Designing a minibinder for a strand edge of a VOC domain-containing protein

The edge of a beta sheet poses an awkward chemical problem. Its backbone offers hydrogen bonds that water already satisfies, so a binder must replace that water while accommodating the side chains alongside. On this target, a VOC domain-containing protein, those are a mixture of acidic, greasy and small polar groups.

The target sequence is: MFDHLVISASNYEASKGFFLKVLEPIGLEYISEGPLGIEISTDGKSSLCIRLAEEVPSHLHLAFVAVNRNQVDEFHRLALEAGAQDNGAPGLRPNYSGQYYAAFVIGPDGHNIEMVCHEDEVE

The starting minibinder, 67 residues long, is: SRFYRFTFEFNGDPWSLTLFRKPGLPEPLTEAEARAIAERFAEKLKRAARERGLPADLTFRDEERGN

Predicted complex (target, then binder):
């Protein structure tokens, strides 16, 4: 669906460090860094790009896909360790769908960052 | 190795590329595999620059690996 997303960051180093930390549970495949910013891929097919911006960035709601509920739990824990604000503890969201398991934090620049798993809990 | 990191200059600017071994694969990335990936990445940058009528000057500097 997406080839890539580019987000602007008011503090480049803080945003880079945050996303590298909270995306680790779903695995990094590559990182590239150049004069315009950083590109992060967890699957080698799509990427998140972060760039320093002179303009005030818009607040986004970004949701990343986890393959199991443990990855959602780990995302939330690591995000809170990184100083993000809790915006929804890991749990079922039955109003969305019967198997929607997600966690939410407010990250750098006020973005609402979500990790979501659509699978039943697997032992 | 769990990762290989290449640093290079492209049109006068510093760049890096870090490649990670996918979890669950039995063999670590070899240096030859990592270098081949880095060279393909460099060729993509050069092609994109040429398509925009820009220089495509690229010089590899260093290679690093770790666990």

All structures here are computed models, and the binding outcomes are predictions drawn from them, not measurements.

The binder lays its second strand along the site, with Ser16, Thr18 and Phe20 forming backbone hydrogen bonds to target Glu33, Ile31 and Glu29, respectively. Binder Trp15 covers target Glu33, Gly34 and Pro35. Each mutant is compared with the reference, meaning the best design so far.

Is the Leu17Met mutant a stronger or a weaker binder than the starting design? Result: neither; predicted binding is about the same. On the second strand, leucine rests against target Ser32, and the longer methionine also reaches Tyr30. The extra contact brings no clear benefit, so leucine stays.

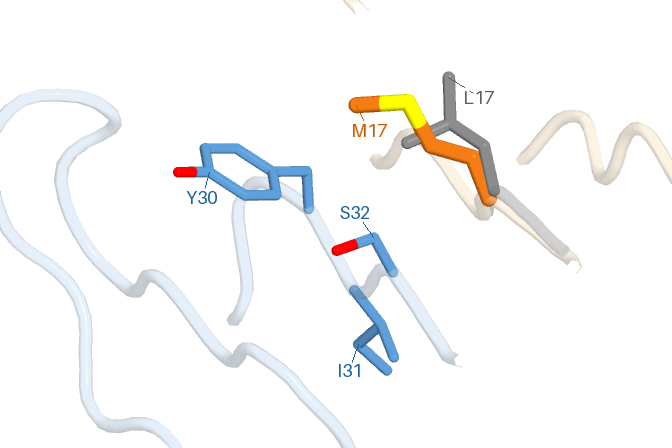
Leu17Met is shown with the old side chain in gray, the new one in orange, and target Tyr30, Ile31 and Ser32 in blue. These views use one predicted model apiece and draw its polar contacts as dashes; a bond that most other predictions lack is treated as absent in the text.

Which way does Phe10Leu shift affinity? Result: upward, by prediction, and this mutant becomes the reference. Neither side chain at this first-strand position keeps contact with the target. Leucine may suit the binder's own packing, but the interface offers no explanation.

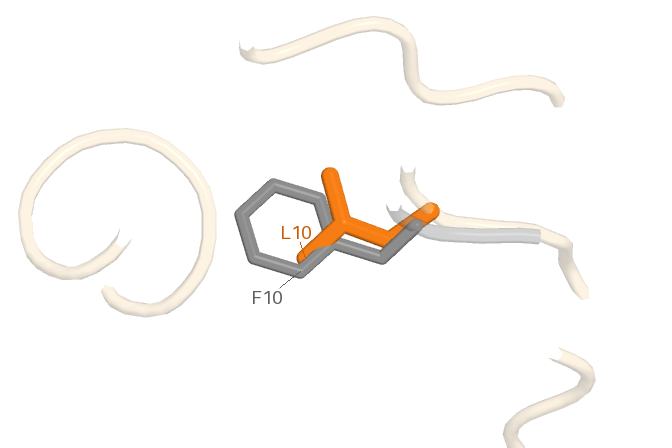
Phe10Leu is shown with no target residue near enough to draw.

Does the Asp13Glu mutant bind more tightly than the reference? Result: no, about as tightly in the model. Both acids lie against target Pro35 from the start of the second strand. An extra methylene preserves the charge and the contact, and aspartate is retained.

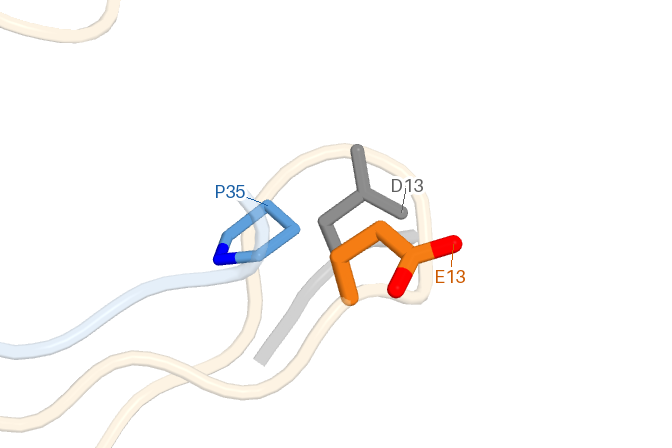
Asp13Glu is shown beside target Pro35.

Does Pro14Ala make a stronger binder or a weaker one? Result: a far weaker one is predicted. This second-strand proline only grazes target Glu33, Gly34 and Pro35, yet with alanine the binder cannot be placed reliably. Proline's ring restricts the backbone, so it may hold its neighbors in a shape that fits the target.

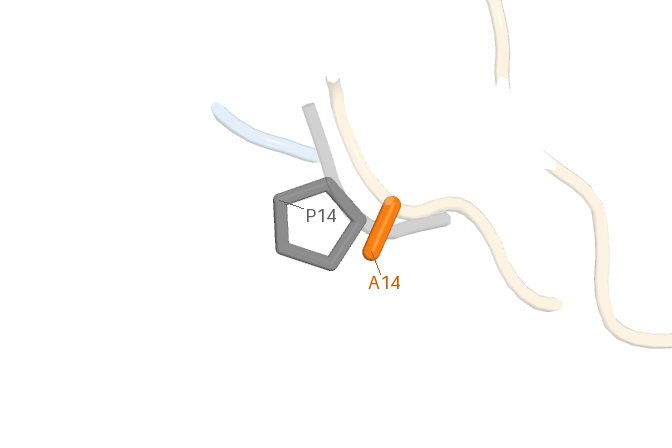
Pro14Ala is shown with no target residue in drawing range.

In which direction does Phe20Leu move affinity? Result: neither; it is expected to stay about level. Leucine keeps the backbone bond and the contacts with target Leu28, Glu29 and Ile31, while binder Lys22 gains contact with target Thr42. An aromatic ring seems unnecessary here, though the reference keeps it.

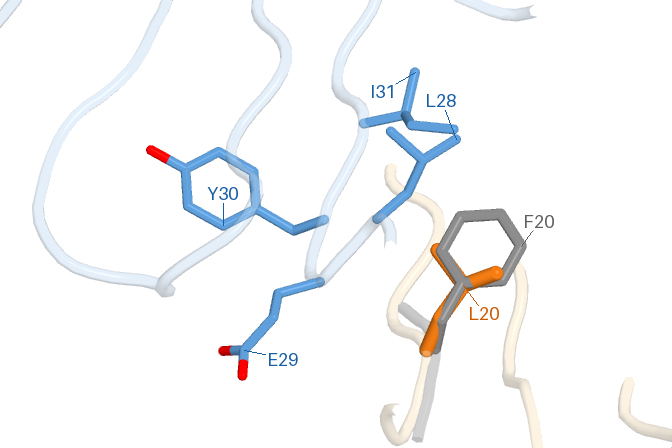
Phe20Leu is shown with target Leu28, Glu29, Tyr30 and Ile31.

Does Thr18Val tighten binding? Result: no, computed binding is essentially unchanged. Valine has threonine's branched shape with a methyl in place of the hydroxyl. The hydrogen bond to target Ile31 belongs to the backbone and survives the replacement, which is not adopted.

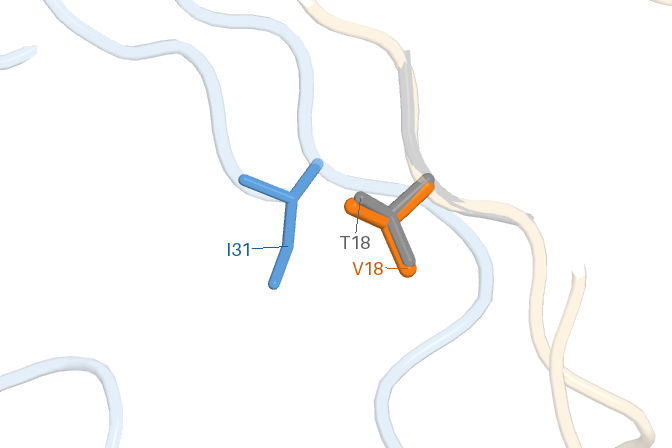
Thr18Val is shown next to target Ile31.

Is the Ser16Leu mutant stronger or weaker than the reference? Result: weaker, by prediction. The backbone bond to target Glu33 persists, so the contacts do not explain the loss. A bulky, greasy side chain may simply suit this spot less well than a small polar one.

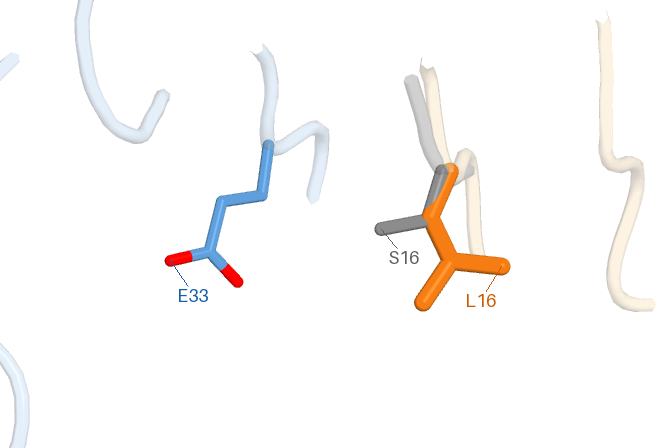
Ser16Leu is shown next to target Glu33.

Which way do Phe20Ile and Phe41Leu together shift affinity? Result: downward, in the model. Ile20 keeps the backbone bond and its contact with target Leu28 but no longer nestles against Glu29 and Ile31. On the binder's first helix, Leu41 loses the contact that phenylalanine makes with target Ser32. Either loss could be responsible.

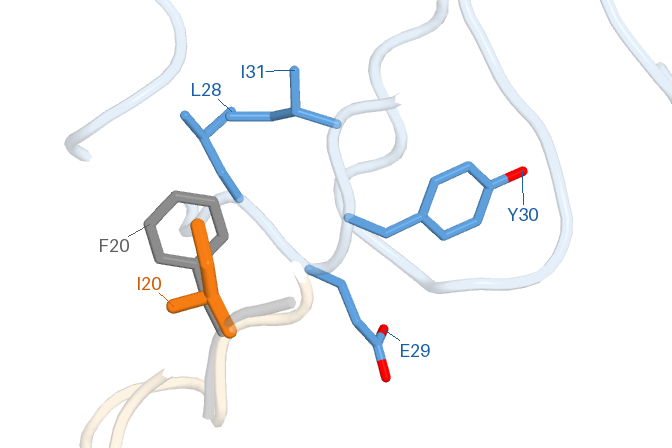
Phe20Ile is shown with target Leu28, Glu29, Tyr30 and Ile31.

Does combining Asp13Glu with Phe20Leu give tighter binding? Result: no, it is predicted to be about as tight. Glu13 still meets target Pro35, and Leu20 retains Leu28, Ile31 and the backbone bond, though it no longer leans on Glu29. Binder Lys22 again reaches target Thr42. Two neutral replacements remain neutral together, and neither is kept.

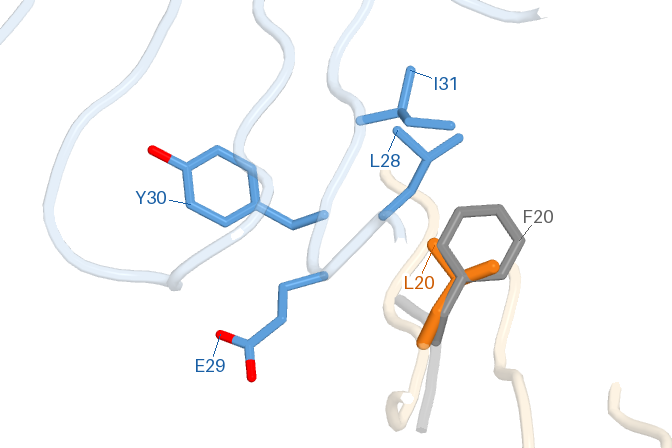
Phe20Leu in the double mutant is shown with target Leu28 through Ile31.

Do Asp13Ser and Phe41Leu make a stronger binder or a weaker one? Result: a weaker one is expected. Ser13 still touches target Pro35, while position 41 trades target Ser32 for Tyr30. Both mutants containing Phe41Leu lose that Ser32 contact and fare worse, which casts suspicion on the replacement without isolating it.

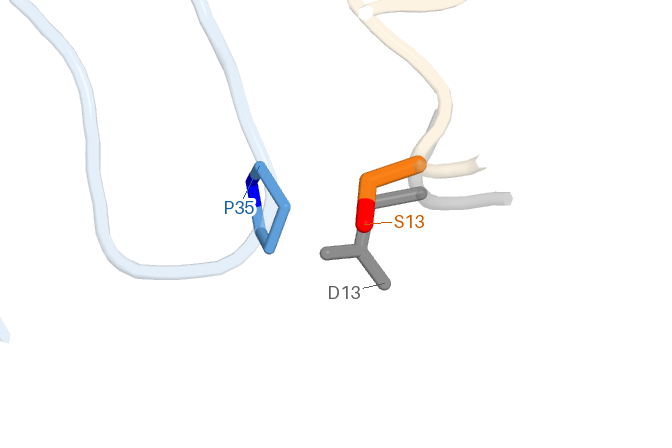
Asp13Ser is shown beside target Pro35.

Where does affinity go with Pro23Arg and Ile37Arg? Result: upward, by prediction, and both enter the reference. Neither original residue has a lasting target contact. Arg23, in a loop, now hydrogen bonds to the backbone of target Ile26, while Arg37, on the first helix, brushes Glu29 and Tyr30. Long, positive hydrogen bond donors plausibly suit this acidic site, but the credit cannot be divided.

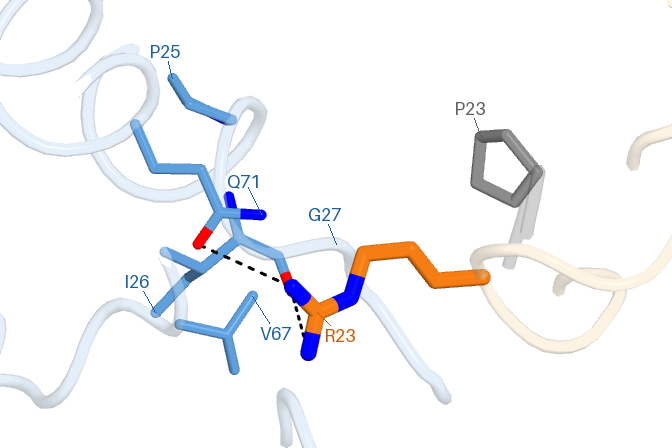
Pro23Arg is shown with target Pro25, Ile26, Gly27, Val67 and Gln71.

Does the Lys44Arg mutant bind more tightly than the reference? Result: yes, tighter binding is predicted, and it is carried forward. Neither residue at this helix position holds a target contact in this comparison, but binder Arg37 gains a hydrogen bond to the backbone of target Glu29. The benefit may therefore be indirect.

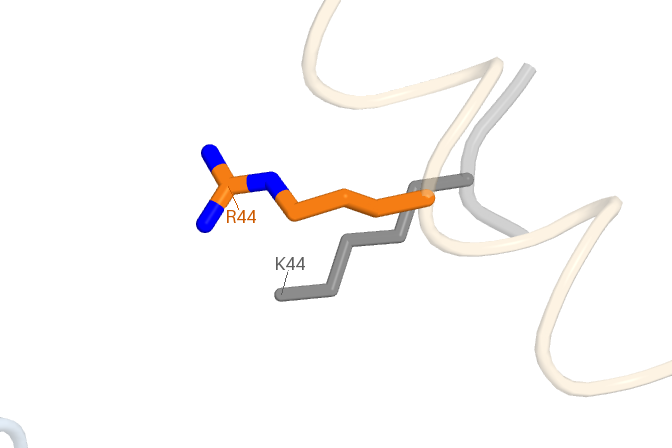
Lys44Arg is shown with no target residue close enough to include.

Is the Phe20Trp mutant stronger or weaker? Result: neither; modeled binding is about equivalent. The larger ring keeps phenylalanine's contacts and adds target Tyr30, and binder Arg23 gains a backbone hydrogen bond to target Glu29. Position 20 appears to tolerate hydrophobic groups of quite different sizes, and phenylalanine stays.

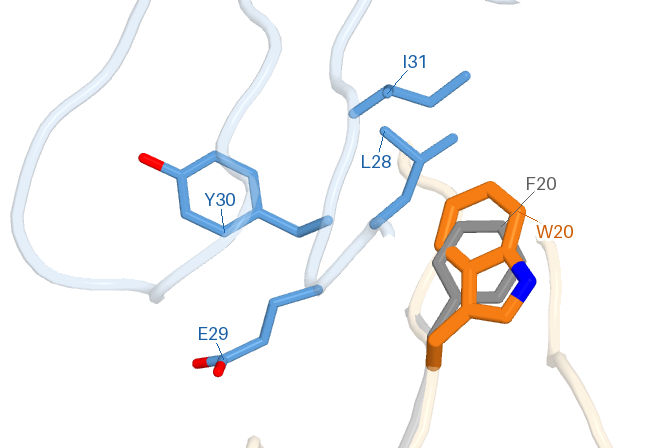
Phe20Trp is shown with target Leu28, Glu29, Tyr30 and Ile31.

Which way do Phe41His and Phe60Trp move affinity? Result: upward, in the model, giving a new reference. Histidine preserves the contact with target Ser32, adds a hydrogen bond to it and also meets Tyr30. A polar ring seems well matched to a serine beside a tyrosine. Position 60, on the third strand, has no persistent target contact before or after, but it could contribute through the fold.

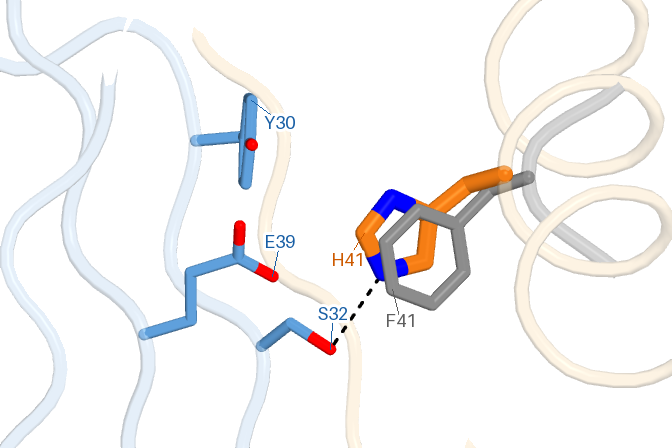
Phe41His is shown with target Tyr30, Ser32 and Glu39.

Do Lys22Val and Arg23His tighten binding? Result: no, it is computed to stay about the same. In this loop, Lys22's contact with target Glu29 and Arg23's bond to Ile26 give way to glancing contacts. Those interactions appear dispensable here, though the reference remains unchanged.

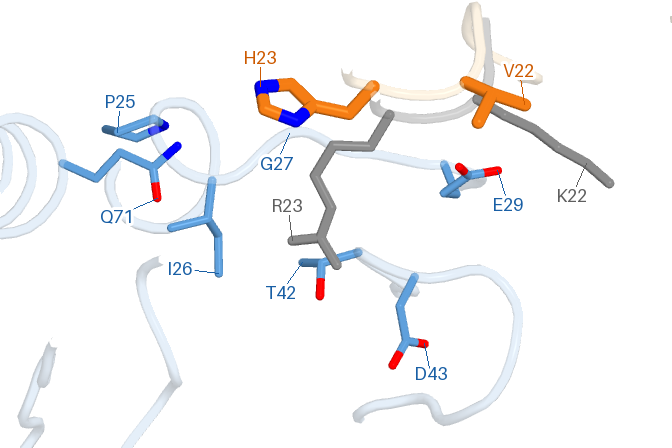
Lys22Val and Arg23His are shown with target residues including Ile26, Glu29 and Thr42.

Does Leu19Ser make a stronger binder or a weaker one? Result: a weaker one, by prediction. Both side chains on the second strand only skim target Glu29 and Tyr30, but the surroundings shift. Binder Leu17 and His41 lose contact with Tyr30 and Arg23 loses its bond to Ile26, even as Arg37 gains contact with Tyr30 and a salt bridge to Glu29. Leucine may brace the binder residues around it.

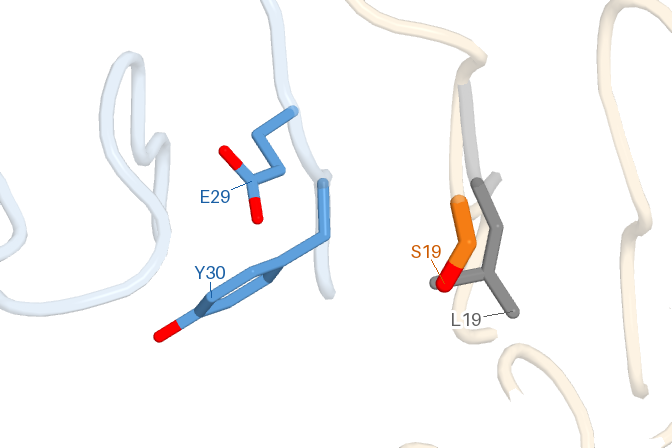
Leu19Ser is shown with target Glu29 and Tyr30.

In which direction do Phe20Arg and Arg37Val shift affinity? Result: sharply downward, in the model. Arg20 keeps the backbone bond and target Leu28 and forms a salt bridge with Glu24, but stops covering Glu29 and Ile31. Val37 touches target Tyr30 but gives up arginine's bond to the Glu29 backbone, and binder Arg23 releases Ile26. New contacts elsewhere with target Tyr30 and Thr42 evidently do not compensate, and either replacement could be at fault.

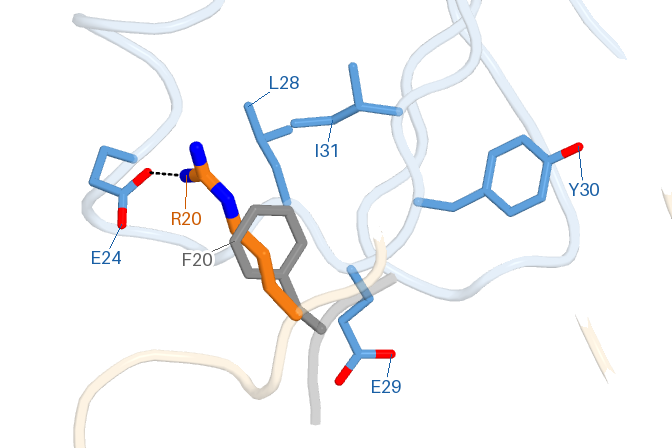
Phe20Arg is shown with target Glu24 and Leu28 through Ile31.

Does the mutant with Arg23Lys and His41Gly bind more tightly? Result: no, less tightly, by prediction. Lys23 bonds to the backbone of target Pro25 instead of Ile26 and touches Gly27, while binder Lys22 gains a salt bridge with Glu29. Glycine loses all of histidine's target contacts, and binder Leu17 parts from Tyr30. Glycine also tends to loosen helices, making it the likelier, though unproven, cause.

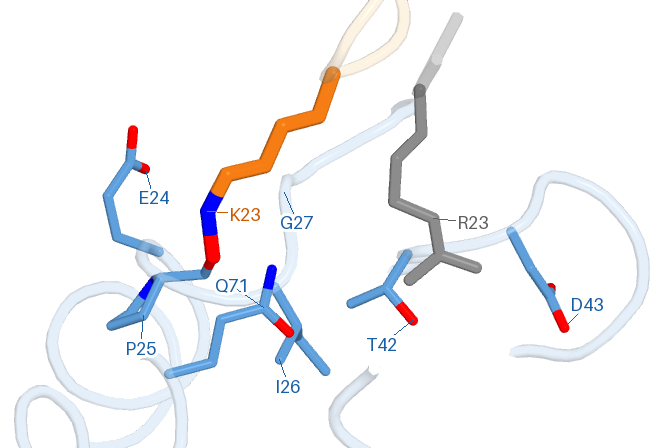
Arg23Lys is shown with target residues including Pro25, Ile26 and Gly27.

Is the mutant with Arg23Pro and His41Phe stronger or weaker? Result: it is predicted to be far weaker. Both replacements restore starting residues. Pro23 touches target Gly27 but cannot donate a bond to Ile26, and Phe41 meets Ser32 without the hydrogen bond or the Tyr30 contact. Binder Arg37 also swaps its bond to the Glu29 backbone for a salt bridge. Losing these interactions together may explain the size of the drop.

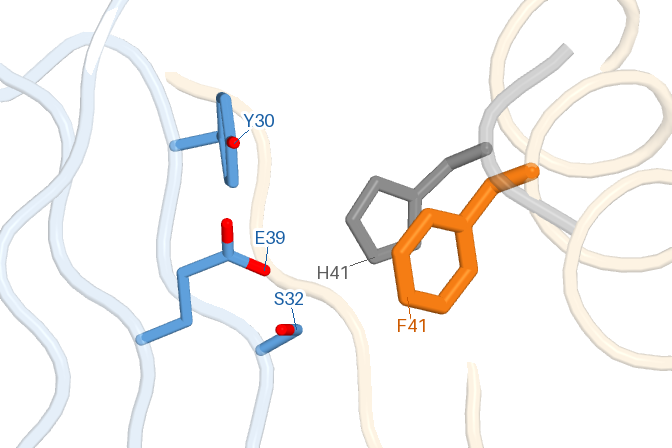
His41Phe is shown with target Tyr30, Ser32 and Glu39.

The best design carries Phe10Leu, Pro23Arg, Ile37Arg, Phe41His, Lys44Arg and Phe60Trp. Its sequence is: SRFYRFTFELNGDPWSLTLFRKRGLPEPLTEAEARARAERHAERLKRAARERGLPADLTWRDEERGN

It is predicted to bind far better than the starting design. Its confidently modeled interface also shows salt bridges from binder Arg2 to target Glu24 and from binder Arg44 to target Glu39.

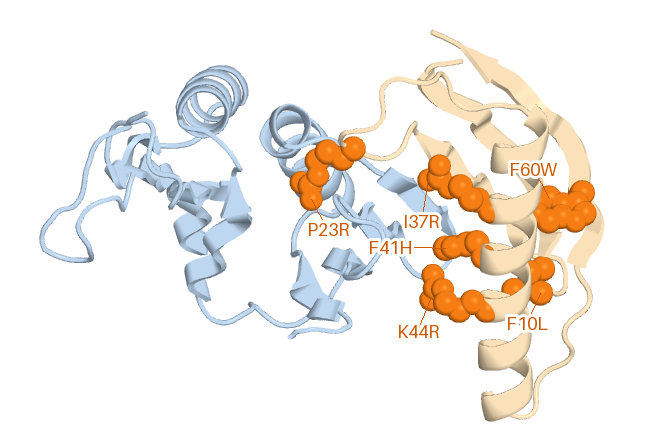
The final complex is shown with the target in pale blue, the binder in pale orange and the side chains that differ from the start as orange spheres.

The predictions favor a binder whose positions 16, 18 and 20 pair through the backbone with target Glu33, Ile31 and Glu29, with Trp15 covering the stretch around target Pro35. They prefer serine to leucine at binder position 16 and accept phenylalanine, leucine or tryptophan at 20. Conservative replacements at 13, 17 and 18 change little. Leu10, Pro14 and Leu19 are favored despite little or no target contact, probably because they support the binder's shape.

Around that strand, the models favor a polar ring at 41 facing target Tyr30 and Ser32, and arginines at 23, 37 and 44 within reach of backbone carbonyls and acidic side chains. Of these, only Arg44 is tested alone, and Arg23 can be replaced without clear cost in one pairing. The changes to avoid are alanine at 14, leucine at 16 and serine at 19, along with combinations that strip position 41 of its Ser32 interactions or pull the side chain at 20 away from target Ile31.